Shaping a minibinder against the antitoxin RelB

The target is the bacterial addiction module antitoxin RelB, or possibly one domain of it. The binding site spans strands and neighbouring loops, with a helix at one edge, and mixes hydrophobic side chains with positively charged ones.

Target sequence: MEPHFEILYHPDVPQKDLPRISGVDRSRICRAIEQKLAFFPHEFGAPLRHTLKGYWKLRVGDWRVIYKIQGKTLTILRIGRRREIYGT

Starting binder, a helical protein of 70 residues: MTLAEKLIEMMNNGIIDLRQAFRIYRKVTGKSPKQAMEELREAYIKVIGDPEQGEDAYMLLEVVASDENQ

The predicted pose of the binder on its target:
Amino acid sequence: MEPHFEILYHPDVPQKDLPRISGVDRSRICRAIEQKLAFFPHEFGAPLRHTLKGYWKLRVGDWRVIYKIQGKTLTILRIGRRREIYGT
Amino acid sequence: MTLAEKLIEMMNNGIIDLRQAFRIYRKVTGKSPKQAMEELREAYIKVIGDPEQGEDAYMLLEVVASDENQ
Repeated sequence: MEPHFEILYHPDVPQKDLPRISGVDRSRICRAIEQKLAFFPHEFGAPLRHTLKGYWKLRVGDWRVIYKIQGKTLTILRIGRRREIYGT
Repeated sequence: MTLAEKLIEMMNNGIIDLRQAFRIYRKVTGKSPKQAMEELREAYIKVIGDPEQGEDAYMLLEVVASDENQ
């Protein structure tokens, strides 16, 4: 089955986000992007609320992948660790 | 209501988007990108009332700040 979406990356993702992620977690995240988001990004991800309309997130373990969808193109914007909220 | 909070209210009403809010805030206040992102995140959490959505906004603000500086 061929992917339904072309995956693009914001330059900060390979330059800033991915280098700070362990190889194991990086492989899990990249696999999720290729196997879930490239095929059914609306079903595997969750849309952000209307104030951030047009953006989506995918949870991969402790990581959050922020992306946008424009036609048949999906751009990965940020990959970051989920923060625990204990205050600030 | 602070300027940051007014800008988030304008976003909530569909008047501006996140990129415009960041740009206006920095232009009016003269604050650094990092300080502007932190204050807009705090305003986002206060106005919207959802800390997780505030963190989502902050991650997007990081993209906006990077694009504006580079």

All structures and binding outcomes here are computed predictions, not laboratory measurements. Each variant is built on and compared with the reference, the best design so far, which stays in place unless a replacement is stated. Changed residues always belong to the binder, and the partners they touch belong to the target.

Variant 1. What do M11Y, Q53E and S66V do together? Met11 grazes Thr51 and Leu52, Gln53 rests against Arg49, and Ser66 hydrogen-bonds to Asp12.

Result: The variant ranks worse, with no reliable binding pose. Valine cannot make serine's hydrogen bond, which may contribute.

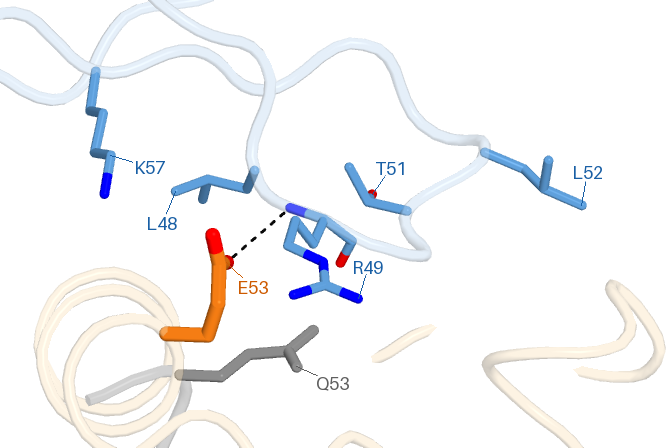
Q53E near the target's Leu48, Arg49 and Thr51, with the old side chain gray, the new one orange and target residues blue. These views use one predicted model apiece and draw its polar contacts as dashes; some don't hold up in repeat predictions, and the text doesn't count them.

Variant 2. How do R41L and M59W fare? Arg41 has no lasting partner, while Met59, in helix 4, lies against Ile66 and Arg78.

Result: This is a poorer predicted binder that cannot be placed with confidence. Tryptophan may be too bulky for methionine's space.

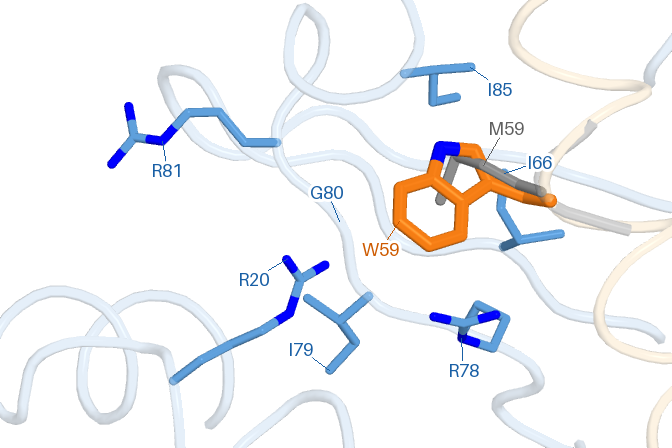
M59W with the target's Ile66, Arg78 and Gly80.

Variant 3. What follows from Q53K, D56A and M59L? Gln53 touches Arg49, Met59 touches Ile66 and Arg78, and Asp56 meets Leu48 while forming salt bridges with Lys57 and Arg64.

Result: Binding is predicted to be far weaker, and the pose is uncertain. Removing an acid and adding a base probably suits this positive surface badly.

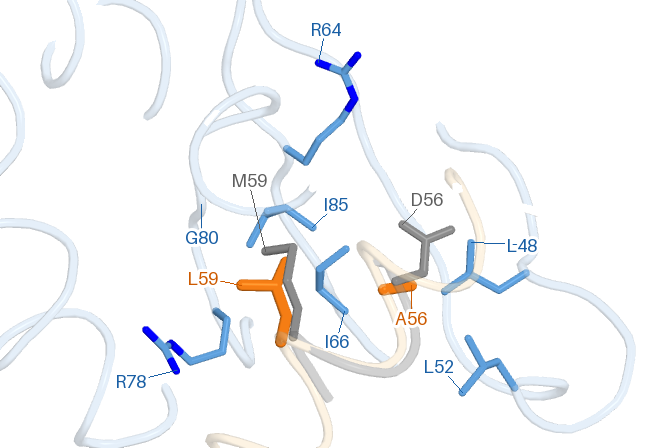
M59L and D56A with the target's Leu48, Arg64, Ile66 and Arg78.

Variant 4. What about Y44N, Q53E and D56E? Tyr44 hydrogen-bonds to Thr51 and leans on it and Leu52. Gln53 touches Arg49, and Asp56 contacts Leu48, Lys57 and Arg64.

Result: The variant ranks far better and becomes the reference. Asn44 keeps the Thr51 bond, Glu53 packs against and hydrogen-bonds to His50, and Glu56 retains Leu48 and Lys57 but not Arg64. Binder Ile48 settles against His50 and Thr51, and Met59 gains a backbone-mediated bond with Arg78, though Asn12 loosens from Thr51. A closer fit to the His50 loop may explain the gain, but no single change can be credited.

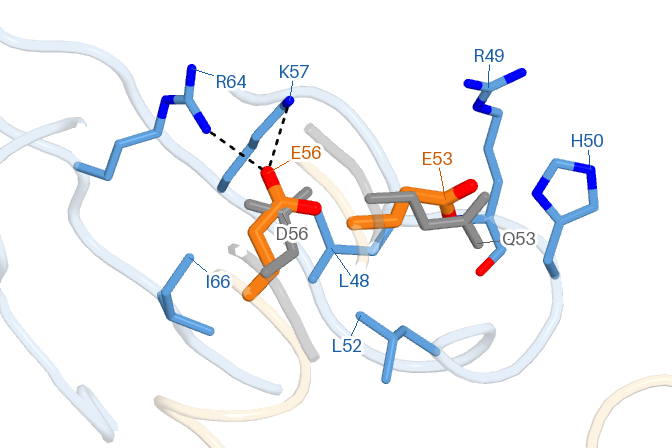
D56E and Q53E with the target's Leu48, His50, Lys57 and Arg64.

Variant 5. What is the effect of K6R, F22Y and A57L? Lys6 and Phe22 have no regular partners, and Ala57 sits against Leu52.

Result: A much weaker binder is expected, with no dependable pose. Leucine may crowd a spot that alanine fits.

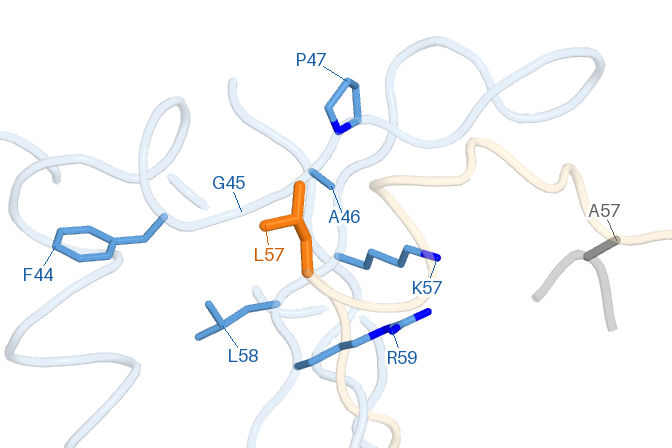
A57L, overlaid on the earlier design's pose, with the target's Pro47, Lys57 and Arg59.

Variant 6. How do N12T, E53D and E62Q compare? Asn12 brushes His50 and Thr51, Glu53 holds His50, and Glu62 lies along Arg78 in a salt bridge.

Result: The changes are predicted to weaken binding. Thr12 only brushes Thr51, Asp53 keeps the His50 bond without the packing, and Gln62 offers Arg78 just a hydrogen bond. Met59's backbone-mediated bond also goes. Lost reach and charge seem to outweigh a new salt bridge from binder Glu52 to Arg82.

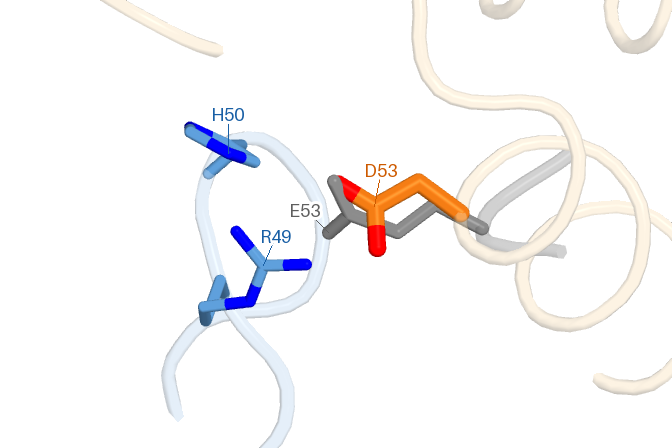
E53D with the target's Arg49 and His50.

Variant 7. What happens with R41K, N44H and P51K? Arg41 sits near the like-charged Arg83, Asn44 hydrogen-bonds to Thr51, and Pro51 has no consistent contact.

Result: The design ranks far worse and has no trustworthy pose. The added positive charge, or a histidine ring beside Thr51, could be responsible.

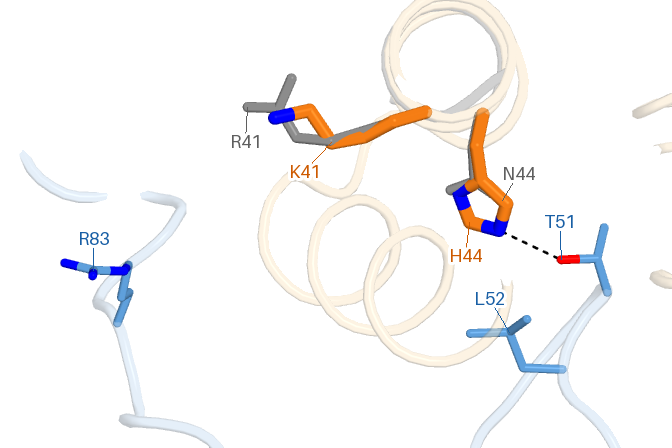
N44H and R41K with the target's Thr51, Leu52 and Arg83.

Variant 8. Where do E55F, L60A and V63D lead? Glu55 forms a salt bridge with Arg83. Leu60 nestles among Leu52, Tyr55, Ile66 and Leu77, and Val63 against His10, Leu77 and Arg78.

Result: Predicted binding is far weaker, with no clear pose. Shrinking Leu60 and charging position 63 probably undo the hydrophobic centre of the interface, and the Arg83 bridge becomes impossible.

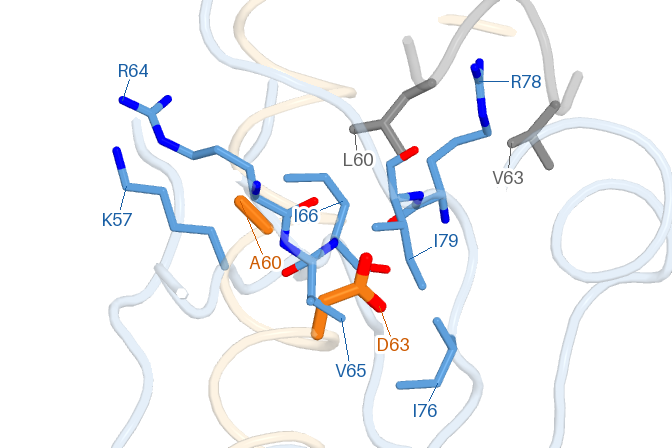
L60A and V63D, overlaid on the earlier design's pose, with the target's Arg64, Ile66 and Arg78.

Variant 9. What do V28E and E39D bring? Neither Val28, in helix 2, nor Glu39, in helix 3, stays in touch with the target.

Result: This is a far poorer predicted binder, with an uncertain pose. The contacts do not explain it.

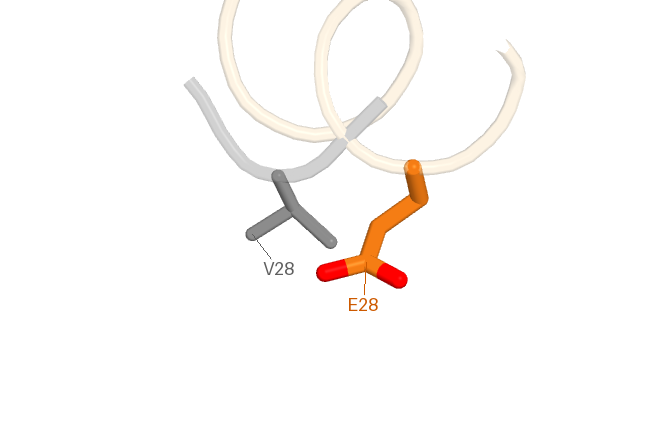
V28E, with no target residue near enough to draw.

Variant 10. How do I48T, E53Q and A57L perform? Ile48 rests on His50 and Thr51, Glu53 holds His50, and Ala57 touches Leu52.

Result: The variant ranks far worse, and no convincing pose emerges. All three positions face the same target loop, so lost packing, lost charge and added bulk may compound.

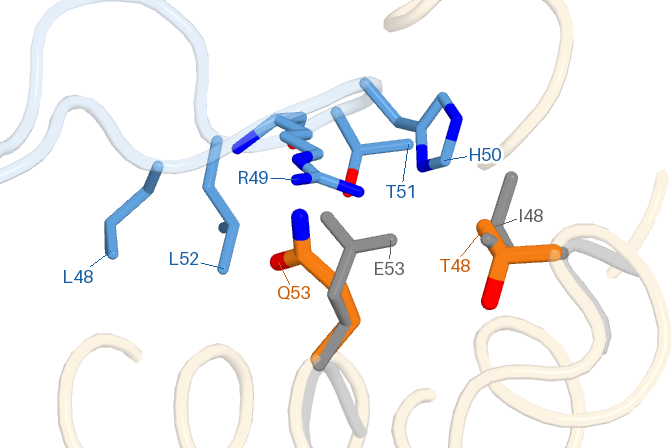
E53Q and I48T with the target's His50, Thr51 and Leu52.

Variant 11. What comes of M11L, I45V and A57M? Met11 lies on Thr51, Ile45 has no stable partner, and Ala57 touches Leu52.

Result: A far weaker binder is expected, without a reliable pose. Each enlargement of Ala57 has accompanied a large drop, suggesting little room there, though none is tested alone.

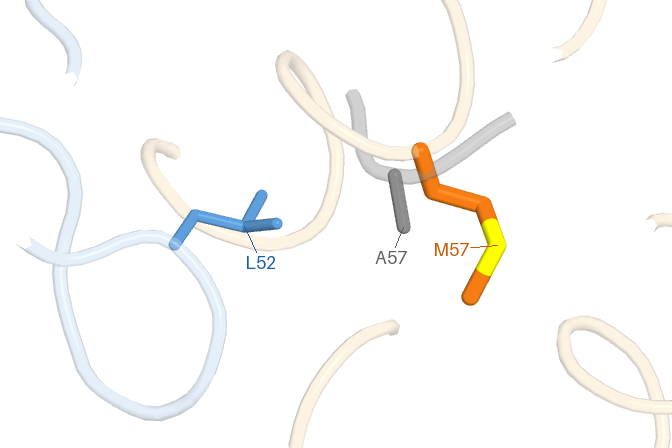
A57M, overlaid on the earlier design's pose, with the target's Leu52.

Variant 12. What about F22Y, R41A and I45V? Phe22 and Ile45 lack lasting contacts, and Arg41 is near Arg83.

Result: The design is predicted to bind more tightly and becomes the reference. None of the new side chains steadily touches the target. Binder Glu55 gains a salt bridge with Arg64, while Glu62 keeps its Arg78 bridge but loses the packing. Relief of repulsion from Arg83 is plausible but unproven, since R41L also removed that charge in a poorer variant that carried M59W.

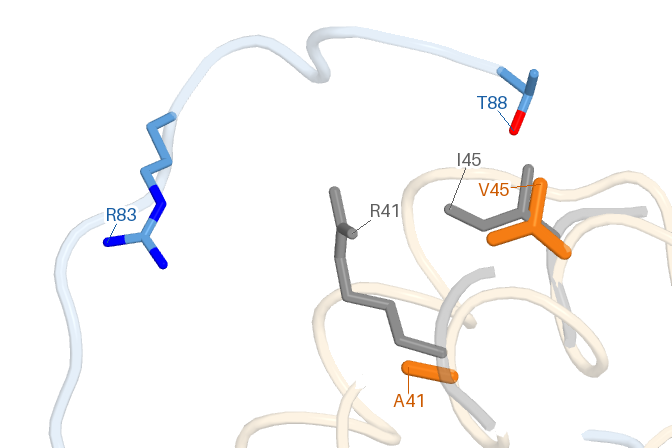
R41A and I45V with the target's Arg83 and Thr88.

Variant 13. What do N13K and E62D do? Asn13 has no regular partner, and Glu62 pairs with Arg78.

Result: Predicted binding is about the same, so neither change is kept. Lys13 finds no partner, Asp62 bridges to and packs against Arg78, and Glu53 adds contacts with Thr51 and Leu52. Either acid appears adequate at position 62.

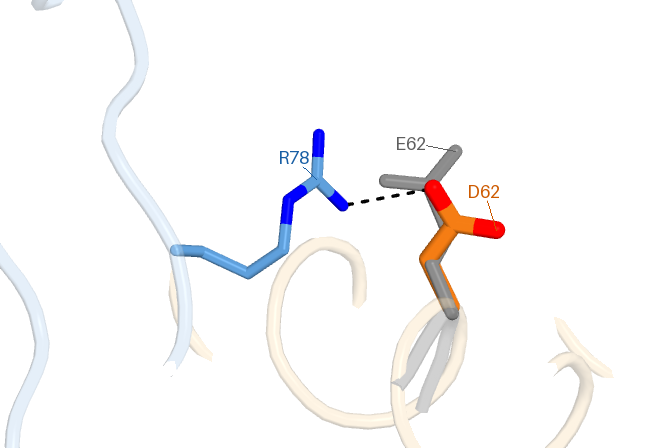
E62D with the target's Arg78.

Variant 14. How do V28E and K46A fare? Neither Val28 nor Lys46 keeps a target contact.

Result: This is a better predicted binder and the new reference. Both positions remain out of contact, but Glu53 gains a hydrogen bond to Thr51 and packing against Leu52, while Glu52 loses a bridge to Arg59. A more negative binder may suit the positive site. Yet V28E also appeared in variant 9, so its effect may depend on the surrounding sequence.

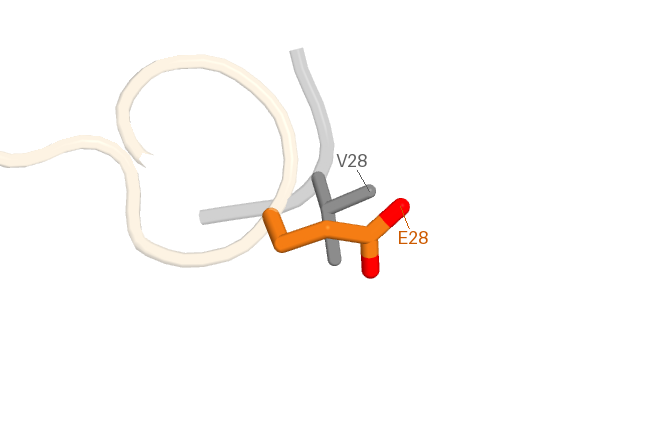
V28E, with no target residue within drawing range.

Variant 15. What follows from E52D, E53N and E55D? Glu52 bridges to Lys57 and Arg64, Glu53 engages His50, Thr51 and Leu52, and Glu55 rests on Arg83.

Result: The variant ranks far worse, and its pose shifts. Asp52 only grazes Arg64, Asn53 grazes Arg49 and Leu52, and Asp55 grazes Arg83. The shorter side chains probably cannot reach their partners well.

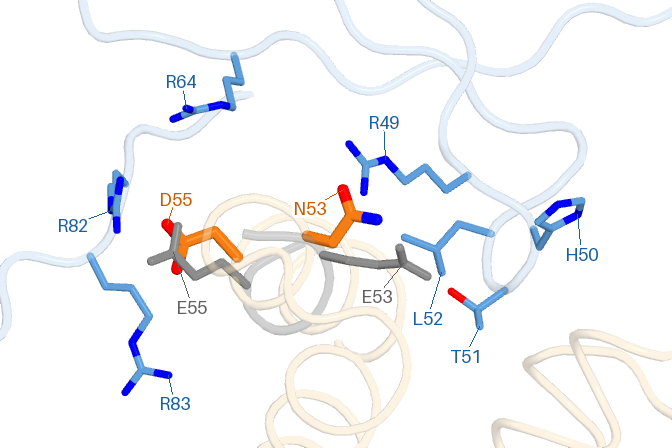
E53N and E55D with the target's Arg49, His50, Leu52 and Arg83.

Variant 16. What is the effect of E55V, E56L and V63L? Glu55 rests on Arg83, Glu56 touches Leu48 and bridges to Lys57, and Val63 meets His10, Leu77 and Arg78.

Result: Binding is predicted to weaken greatly. Val55 merely brushes Tyr86, Leu56 keeps only Leu48, and Glu53 loses its His50 hydrogen bond. Leu63 adds contact with Asp12, and binder Ser66 bonds to Lys16, but these apparently cannot offset the loss of two acids.

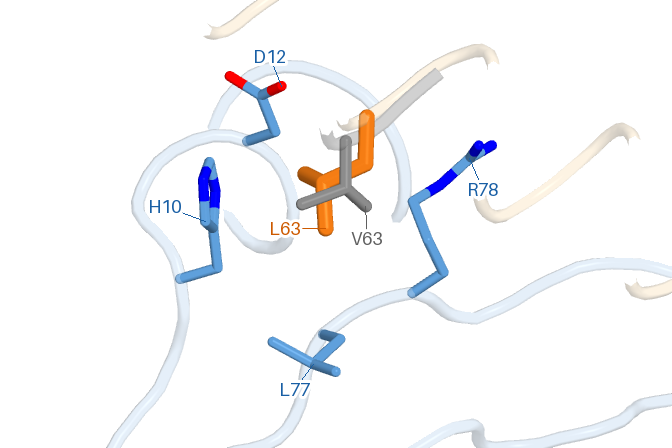
V63L with the target's His10, Asp12, Leu77 and Arg78.

The best design is variant 14, which ranks far better than the start and has a confidently predicted interface. It carries F22Y, V28E, R41A, Y44N, I45V, K46A, Q53E and D56E.

Final sequence: MTLAEKLIEMMNNGIIDLRQAYRIYRKETGKSPKQAMEELAEANVAVIGDPEEGEEAYMLLEVVASDENQ

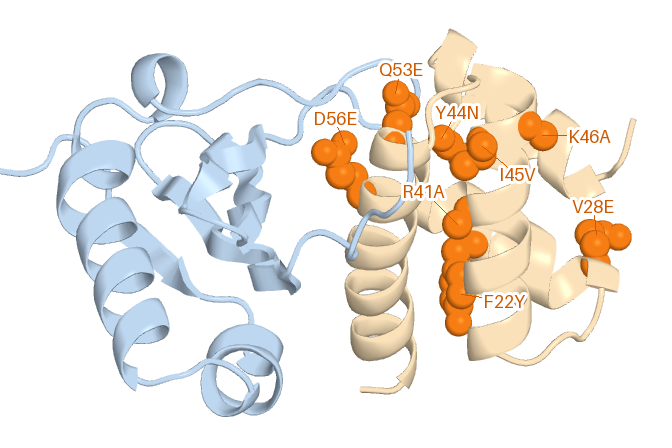
The final complex, with the target pale blue, the binder pale orange and side chains that differ from the start as orange spheres.

The predictions favor an interface carried mainly by the binder's helix 4, although grouped changes leave each position's share uncertain. At its centre, Met59, Leu60 and Val63 supply medium-sized hydrophobic side chains for the target's Leu52, Tyr55, Ile66 and Leu77, beside a small Ala57. Around them, glutamates at binder positions 52, 55 and 56 reach the target's Lys57, Arg64 and Arg83, and either acid at 62 pairs with Arg78. The binder's Glu53, Asn44 and Ile48 hold the target loop from His50 to Leu52, while its Ser66 and Asp67 hydrogen-bond to the target's Asp12 and His10.

The predictions argue against enlarging binder positions 57 or 59, hollowing out or charging the hydrophobic centre, shortening or neutralising the glutamates between 52 and 56, and adding positive charge that faces the site.